# Antibody substitutions against a DUF4176 domain-containing protein

The target was a DUF4176 domain-containing protein from Bacillota: MWNGLLPVGSIVMLEGGNERLMIIGNCIVKEADHSKIFDYAGCLFPTGYKDADHIYMFNREKISRVYCVGYLDDEADGWLDKMEDNLKGLRDGTIKVDL

The starting Fv, numbered sequentially along each chain (H: heavy, L: light; unprefixed residues are the target's): VH: QVQLPESGPRLVKPSETLSLTCSVSGESIMYSFHEWTWIRQHPGKGLEWIGNIDFDGDTDYSPSLKTRLTISIDTSKNQFYLRLNSATAADTAVYYCARLPVYFLFLGLFSHESNVWGQGTTVTVSS VL: DIVMTQSPLSLPVTPGEPASISCRSSQSLLSKNRYNFLDWYLQKPGQSPQLLIYLASNRASGVPDRFSGSGSGTYFTLKISRVEAEDVGVYYCMQNLQSPYTFGQGTKVEIK

Here is the predicted structure of the unmutated complex.
Amino acid sequence: MWNGLLPVGSIVMLEGGNERLMIIGNCIVKEADHSKIFDYAGCLFPTGYKDADHIYMFNREKISRVYCVGYLDDEADGWLDKMEDNLKGLRDGTIKVDL
Amino acid sequence: QVQLPESGPRLVKPSETLSLTCSVSGESIMYSFHEWTWIRQHPGKGLEWIGNIDFDGDTDYSPSLKTRLTISIDTSKNQFYLRLNSATAADTAVYYCARLPVYFLFLGLFSHESNVWGQGTTVTVSS
Amino acid sequence: DIVMTQSPLSLPVTPGEPASISCRSSQSLLSKNRYNFLDWYLQKPGQSPQLLIYLASNRASGVPDRFSGSGSGTYFTLKISRVEAEDVGVYYCMQNLQSPYTFGQGTKVEIK
């Protein structure tokens, strides 16, 4: 399995699922409950983003297979490191959601 | 087109368990961030939120029902369930399953406006 | 728990006339000065509720533009600019800022 956060553009399958997802974002928080935190937002692959009803939230522990790792460069690595720090802080309560 | 038919026994004896199924069609609950919700409406009264469950099985229950309430999900059957123990006459209501708006922050507000309700099923708790 | 209080509870209307329903919350529904977590539903006779307005002022898909929502904080209003016969039913406000999510008592709109 991939260690750490996958970059945007990565293609995965979730445990128990039969549809591939493309990762389109990281660090997702529910407005009504800031303790509800997800590593990823994704959309269906190969069809892509459709609308808000077809964006899927999930954590790394649910990923059963990685088909493709998205494009990585130094900027993307920096972004993923920042998001990992945010996720840790949000989950342990040391960071508050800045609305 | 998403549909949420409710099913289960329409008559329940006092002290027994009220059990309902919501069968989701037109969308896979496995690949959805939606929260799958139970709501009830007592005879001649307004709407009462009971609780919800997401695809990961995380639940949120109304405090007034929490000690008797179990909501569960089976993603392989595309269904979610309501179980309310120790039923009383006060549990007589029309029960709806629903998919209500849920809002997420993702470097901005991530809104979800699509709203779907089942047709409702009447459950009567009486001897 | 956030208590939602609607007024009026019964609203007889004449088709073609405007109608207005108010909703008050016991706590502010405004999240850090950005969004008001207040939705409006209509339950027509014999039907399931349907979403009309979300986040206080946004019309749901397919909802006619004669429906509008306004307000902020603890006071919200649903307006129907010209009531039609199909608009009869019970209107509910709902807060979805924090669990447990709660509804107002309902406003029954009927033709006089």
């Amino acid at each position: 399995m991939w260690n750490g956060l996958l970059p945007v553009g990565s293609i995965v399958m979730l445990e128990g699922g039969n549809e591939r997802l493309m990762i389109i974002g990281n660090c997702i928080v529910k407005e009504a409950d800031h303790s509800k935190i997800f590593d990823y937002a994704g959309c269906l692959f190969p069809t892509g983003y459709k609308d808000a009803d077809h964006i899927y939230m999930f954590n790394r522990e649910k990923i059963s297979r990685v088909y493709c790792v998205g494009y990585l460069d130094d900027e993307a690595d920096g972004w993923l490191d920042k998001m990992e720090d945010n996720l840790k802080g949000l989950r342990d309560g040391t960071i508050k959601v800045d609305l | 087109q998403v549909q949420l038919p409710e099913s289960g026994p329409r008559l329940v004896k006092p002290s027994e368990t009220l059990s309902l199924t919501c069968s989701v069609s037109g969308e896979s609950i496995m690949y959805s961030f939606h929260e799958w919700t139970w709501i009830r409406q007592h005879p001649g009264k307004g709407l009462e939120w009971i609780g919800n469950i997401d695809f990961d099985g995380d639940t949120d229950y109304s405090p007034s029902l929490k000690t008797r309430l179990t909501i569960s999900i089976d993603t392989s059957k595309n269904q979610f369930y309501l179980r309310l123990n120790s039923a009383t006459a006060a549990d007589t209501a029309v029960y709806y399953c629903a998919r209500l708006p849920v809002y997420f922050l993702f470097l901005g507000l991530f809104s979800h406006e699509s709203n779907v309700w089942g047709q409702g099923t009447t459950v009567t708790v009486s001897s | 728990d956030i208590v939602m209080t609607q007024s009026p509870l019964s609203l007889p209307v004449t088709p073609g006339e405007p109608a207005s329903i108010s909703c008050r919350s016991s706590q502010s529904l405004l999240s850090k000065n950005r969004y008001n977590f207040l939705d409006w539903y209509l339950q027509k006779p014999g039907q399931s509720p349907q979403l009309l307005i979300y986040l206080a002022s946004n019309r749901a898909s397919g909802v006619p533009d004669r429906f509008s929502g306004s307000g902020s904080g603890t006071y919200f209003t649903l307006k129907i600019s010209r009531v039609e016969a199909e608009d009869v039913g019970v209107y509910y406000c709902m807060q979805n800022l924090q669990s447990p999510y709660t509804f107002g008592q309902g406003t029954k709109v009927e033709i006089k």

All structures and binding effects described here were computed, not measured.

## The heavy-chain loops and CDR-L1

The first trial changed H:phenylalanine 33 to threonine and L:arginine 34 to tyrosine. Predicted binding was essentially unchanged, so the starting design remained the parent, the running best. In CDR-H1, H:Phe33 had rested against Ala52, Ile55 and Met57. Threonine lost Met57 but hydrogen-bonded to the backbone of Ala52 and Asp53, perhaps an even trade. In CDR-L1, L:Arg34 had only grazed Leu99, and tyrosine found no lasting partner.

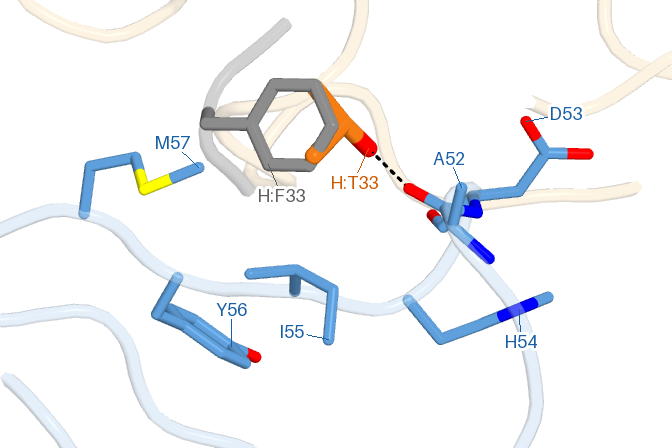
H:Phe33 to threonine beside target residues Ala52 to Met57, with the old side chain gray, the new one orange and the target blue. Throughout, dashed lines are the polar contacts of just the one model drawn; the text goes by what most predictions agree on, which may be fewer bonds.

With H:histidine 34 to glycine and H:tyrosine 103 to leucine, the design underperformed in silico. H:His34 had lain against Asp53, while H:Tyr103 in CDR-H3 paired its backbone with Glu31. The variant could not be placed reliably, leaving the cause uncertain, though glycine may have loosened CDR-H1.

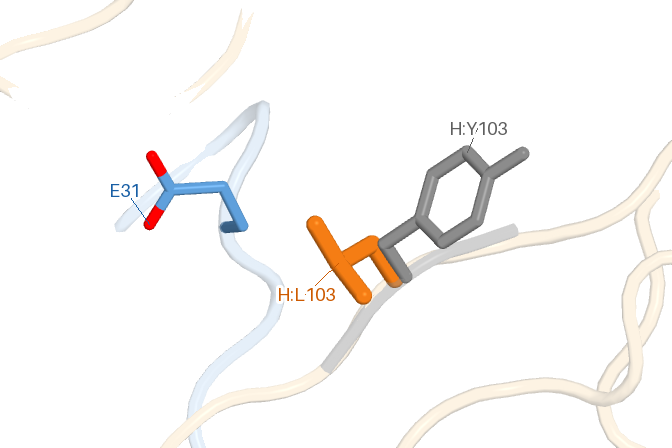
H:Tyr103 to leucine, with target Glu31.

Changing H:aspartate 56 to glutamate and H:phenylalanine 110 to tryptophan left the modelled interface about as good. The longer acid in CDR-H2 gave up a salt bridge to Lys62 for glancing contacts, suggesting that bridge was dispensable. Tryptophan merely brushed Ala52 from a previously unengaged CDR-H3 position.

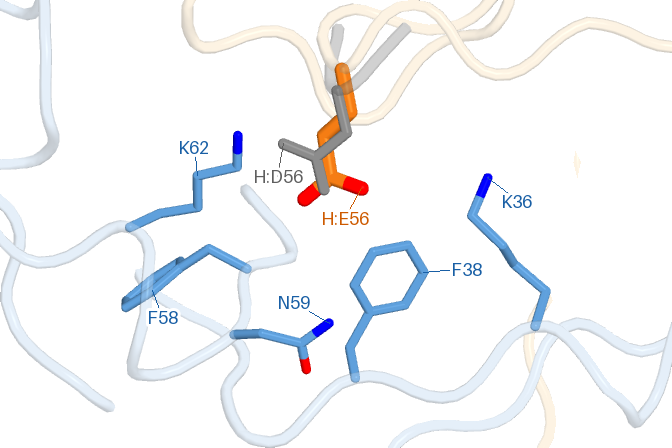
H:Asp56 to glutamate, with target Lys36, Phe38, Phe58, Asn59 and Lys62.

Next came H:phenylalanine 110 to tyrosine and L:arginine 34 to threonine, with no appreciable change in predicted binding. Tyrosine, like tryptophan, just reached Ala52, and threonine dropped the faint Leu99 contact. Both positions appeared peripheral in this parent.

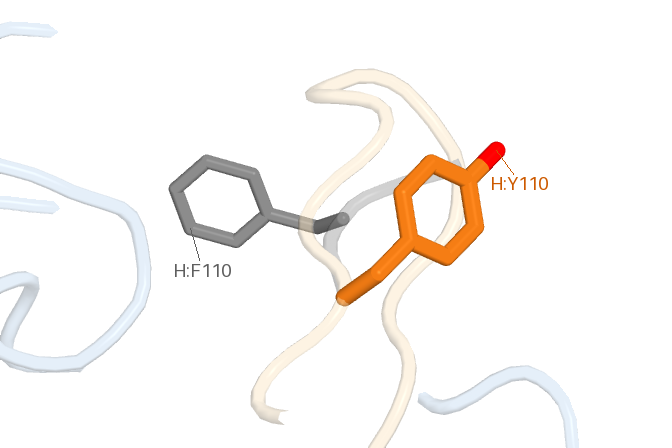
H:Phe110 to tyrosine, with the old binder overlaid on the new pose and no target residue near enough to draw.

## Around the target's Ile28–Ala32 stretch

After H:phenylalanine 104 to threonine and H:leucine 105 to glutamate, the antibody was less likely to bind, by the model. H:Phe104 had covered Ile28, Val29, Lys30, Phe38 and Met57. H:Leu105 had paired its backbone with Val29 and leaned on Val97 and Leu99. No dependable pose emerged; polar side chains probably suited this largely hydrophobic surface poorly.

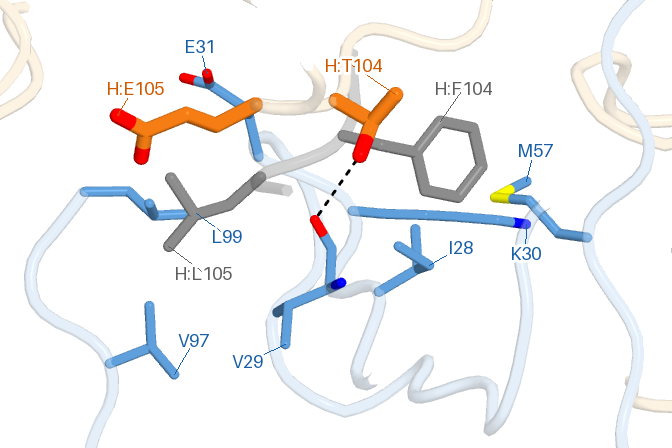
H:Phe104 to threonine and H:Leu105 to glutamate, with target Ile28 to Glu31, Met57, Val97 and Leu99.

In CDR-L3, L:asparagine 96 to leucine and L:tyrosine 101 to leucine weakened predicted binding. L:Asn96 had only skimmed Ala32, but L:Tyr101 sat against it and hydrogen-bonded to Lys30. Leucine's side chain cannot make that bond, a plausible cost, although the new pose was too uncertain to read.

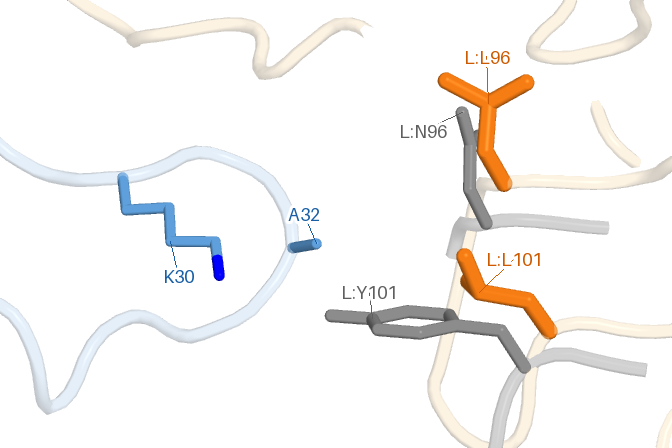
L:Tyr101 and L:Asn96, each to leucine, with target Lys30 and Ala32.

## Facing Lys30 and Lys36

The modelled interface deteriorated with H:phenylalanine 33 to arginine and H:aspartate 58 to proline. The variant had no trustworthy placement. Arginine put charge where a ring had met Ala52, Ile55 and Met57, while proline removed a CDR-H2 salt bridge to Lys36 and constrained the backbone. Either could have been responsible.

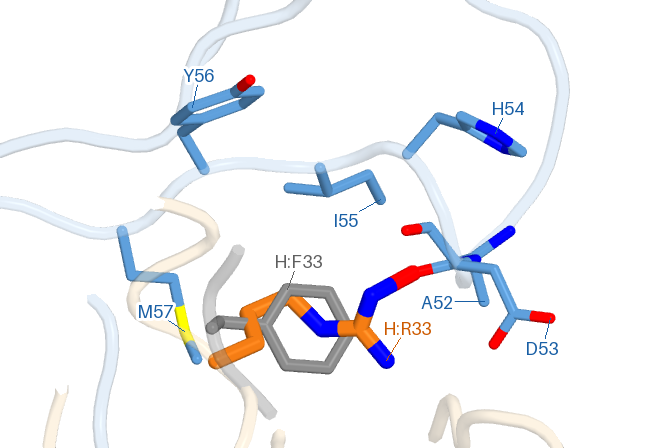
H:Phe33 to arginine, with target Ala52 to Met57.

Combining H:glutamate 35 to arginine with H:phenylalanine 106 to leucine gave weaker predicted binding. H:Glu35 had formed a salt bridge with Lys30, which arginine would be expected to repel. H:Phe106 had lain across Gly25, Asn26 and Ile28, where leucine offers less surface. Without a reliable pose, both explanations remained tentative.

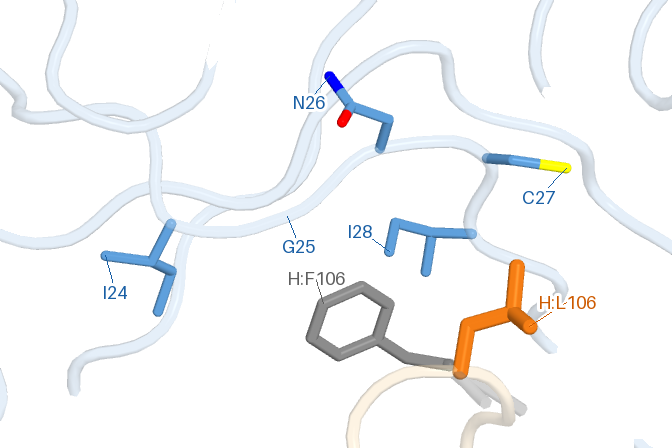
H:Phe106 to leucine, with target Ile24 to Ile28.

The pairing of H:glutamate 35 to aspartate and L:lysine 32 to serine matched the parent in silico. Aspartate kept the Lys30 bridge, suggesting that charge mattered more than length. Serine preserved the contact with Leu99, and H:Asp56 switched its bridge from Lys62 to Lys36.

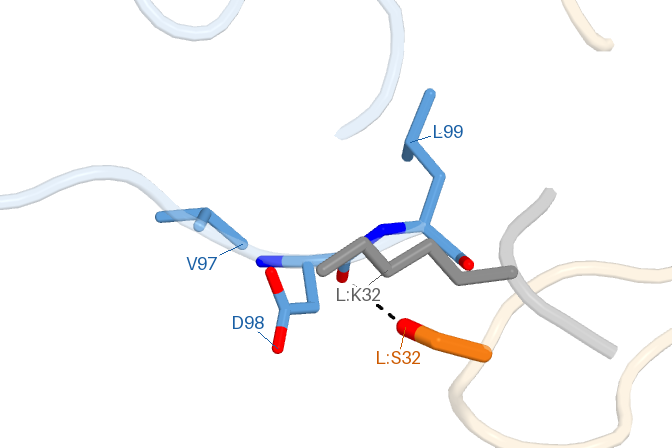
L:Lys32 to serine, with target Val97, Asp98 and Leu99.

## CDR-H3 and CDR-L1 around Glu31

With H:leucine 107 to serine and L:tyrosine 35 to arginine, predicted binding was much stronger, and this design became the parent. Neither original residue had held a consistent contact. Serine only grazed Trp79, but L:Arg35 formed a salt bridge with Glu31. L:Ser31 and L:Asn33 also closed around Glu31, and L:Phe37 reached Ala32, while H:Phe33 lost Ile55 and H:His34 lost Asp53. Complementing the acid was the likelier source of the gain, though neither substitution was tested alone.

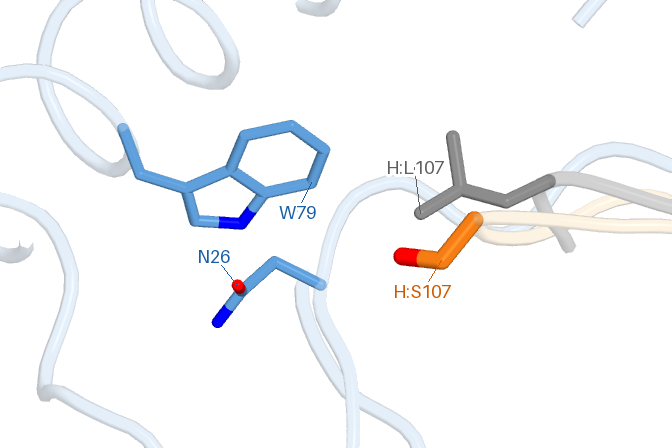
H:Leu107 to serine, with target Asn26 and Trp79.

Introducing H:tyrosine 103 to phenylalanine and L:phenylalanine 37 to aspartate made the modelled interface deteriorate sharply. H:Phe103 retained the backbone bond to Glu31. L:Asp37, however, replaced a ring lying against Glu31 and Ala32 with a negative charge beside Glu31, so repulsion was the probable cause. L:Tyr101 also lost its bond to Lys30, and L:Leu97 its contact with Ala32.

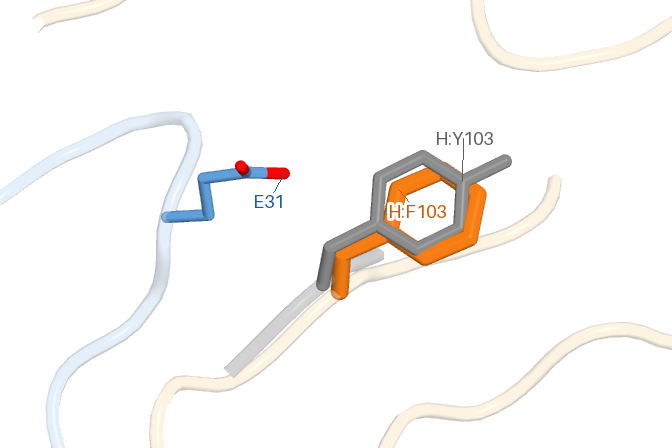
H:Tyr103 to phenylalanine, with target Glu31.

## CDR-H3 along the Ile28 strand

The variant carrying H:valine 102 to histidine and H:phenylalanine 106 to tyrosine was far less likely to bind, by the model. Histidine touched Lys30 as valine had. H:Tyr106 kept Ile28 but lost Gly25 and Ala41, and H:Phe110 left Ile55 and Met57, which it had reached in this parent. The added hydroxyl may have fitted this nonpolar patch badly, and new hydrogen bonds to Asn26 and Glu31 elsewhere evidently did not compensate.

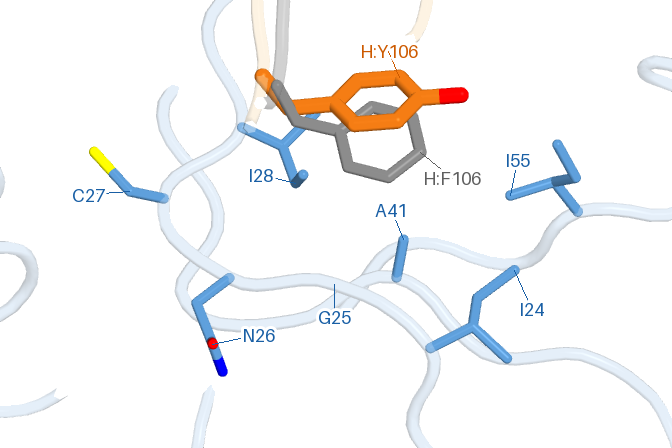
H:Phe106 to tyrosine, with target Ile24 to Ile28, Ala41 and Ile55.

Changing H:methionine 30 to leucine and H:phenylalanine 104 to leucine produced a design that outperformed the parent in silico and replaced it. H:Leu30 in CDR-H1 kept methionine's contact with Gly16. H:Leu104 held Ile28 and Lys30 but released Val29, Phe38 and Met57, while H:Asp56 gained a bridge to Lys36. The contacts did not readily explain the gain; perhaps the smaller hydrophobe let neighbouring residues settle better.

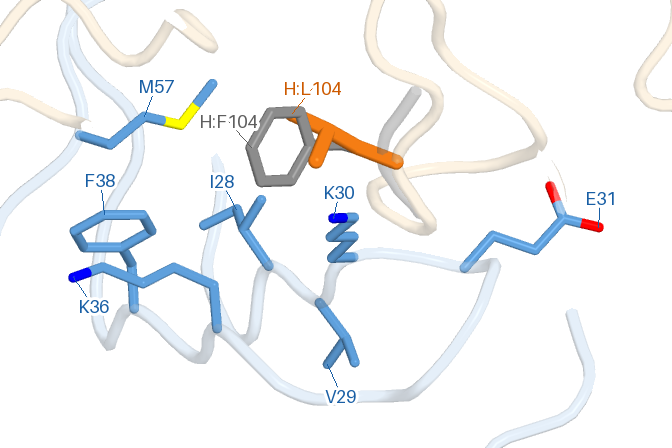
H:Phe104 to leucine, with target Ile28 to Glu31, Lys36, Phe38 and Met57.

Predicted binding was weaker with H:tyrosine 103 to phenylalanine and H:leucine 104 to phenylalanine. The backbone bond to Glu31 survived, and the restored ring regained Val29 and Met57. Yet H:Phe33 lost Met57 and H:Phe106 lost Ile24 and Gly25, hinting at crowding, although H:Phe110 moved onto Ile24 and Ile28. The missing tyrosine hydroxyl may also have mattered.

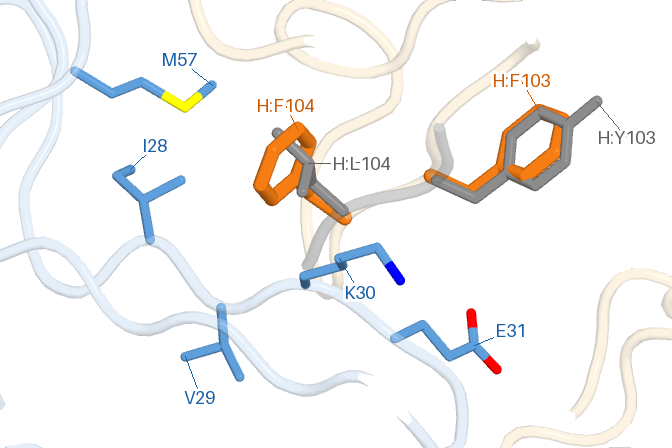
H:Leu104 and H:Tyr103, each to phenylalanine, with target Ile28 to Glu31 and Met57.

Together, H:leucine 104 to phenylalanine and H:phenylalanine 106 to isoleucine underperformed in silico. H:Phe104 again reached Val29 and Met57 as H:Phe33 lost Met57. Isoleucine abandoned Ile24, Gly25, Ile28 and Ala41, only brushing Asn26, Cys27 and Leu99. A branched side chain probably could not replace the flat ring.

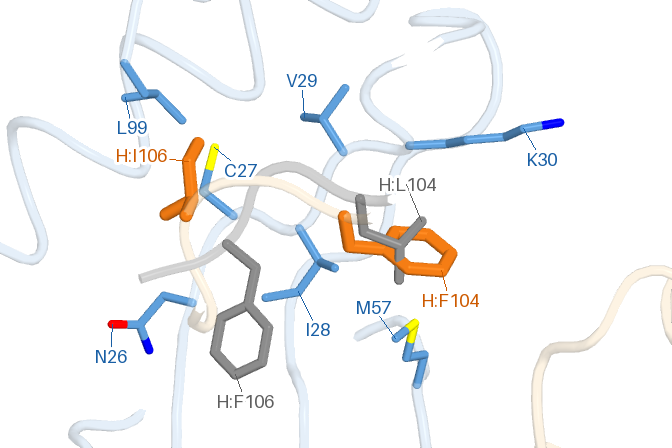
H:Phe106 to isoleucine and H:Leu104 to phenylalanine, with target Asn26 to Lys30, Met57 and Leu99.

## What the target wants from a binder

The best design carried H:Leu30, H:Leu104, H:Ser107 and L:Arg35. Its predicted binding was much stronger than at the start, with moderate confidence in the modelled interface.

Its sequence was: VH: QVQLPESGPRLVKPSETLSLTCSVSGESILYSFHEWTWIRQHPGKGLEWIGNIDFDGDTDYSPSLKTRLTISIDTSKNQFYLRLNSATAADTAVYYCARLPVYLLFSGLFSHESNVWGQGTTVTVSS VL: DIVMTQSPLSLPVTPGEPASISCRSSQSLLSKNRRNFLDWYLQKPGQSPQLLIYLASNRASGVPDRFSGSGSGTYFTLKISRVEAEDVGVYYCMQNLQSPYTFGQGTKVEIK

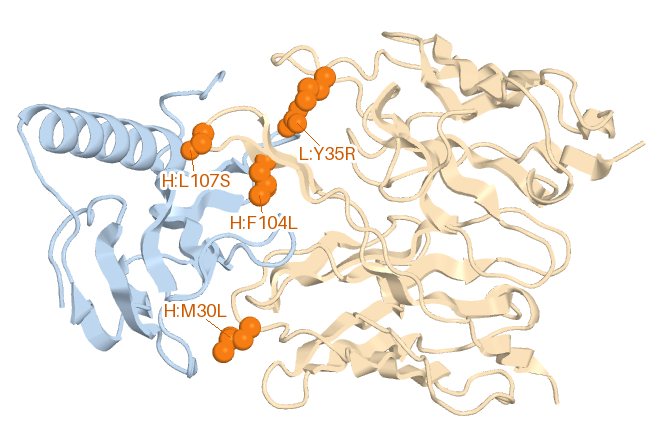
The final complex, with the target pale blue, the binder pale orange and side chains differing from the start as orange spheres.

The predictions favor a CDR-H3 that pairs the backbone of H:Tyr103 and H:Leu105 with Glu31 and Val29, with leucine at H:104 against Ile28 and phenylalanine at H:106 over Ile24, Gly25, Ile28 and Ala41. H:Tyr31 and H:Phe33 extend the aromatic contact toward Tyr56, Met57 and Phe38.

They also favor matched charges: L:Arg35 at Glu31 with L:Phe37 alongside, an acid at H:35 and the L:Tyr101 hydroxyl at Lys30, the CDR-H2 aspartates at Lys36, and H:Arg99 at Asp53.

Since substitutions came in pairs, individual preferences remain inferences. The predictions argue against an acid beside Glu31, a base facing Lys30, polar residues at H:104 and H:105, and replacing H:Phe106, for which leucine, isoleucine and tyrosine all appeared in designs with weaker predicted binding.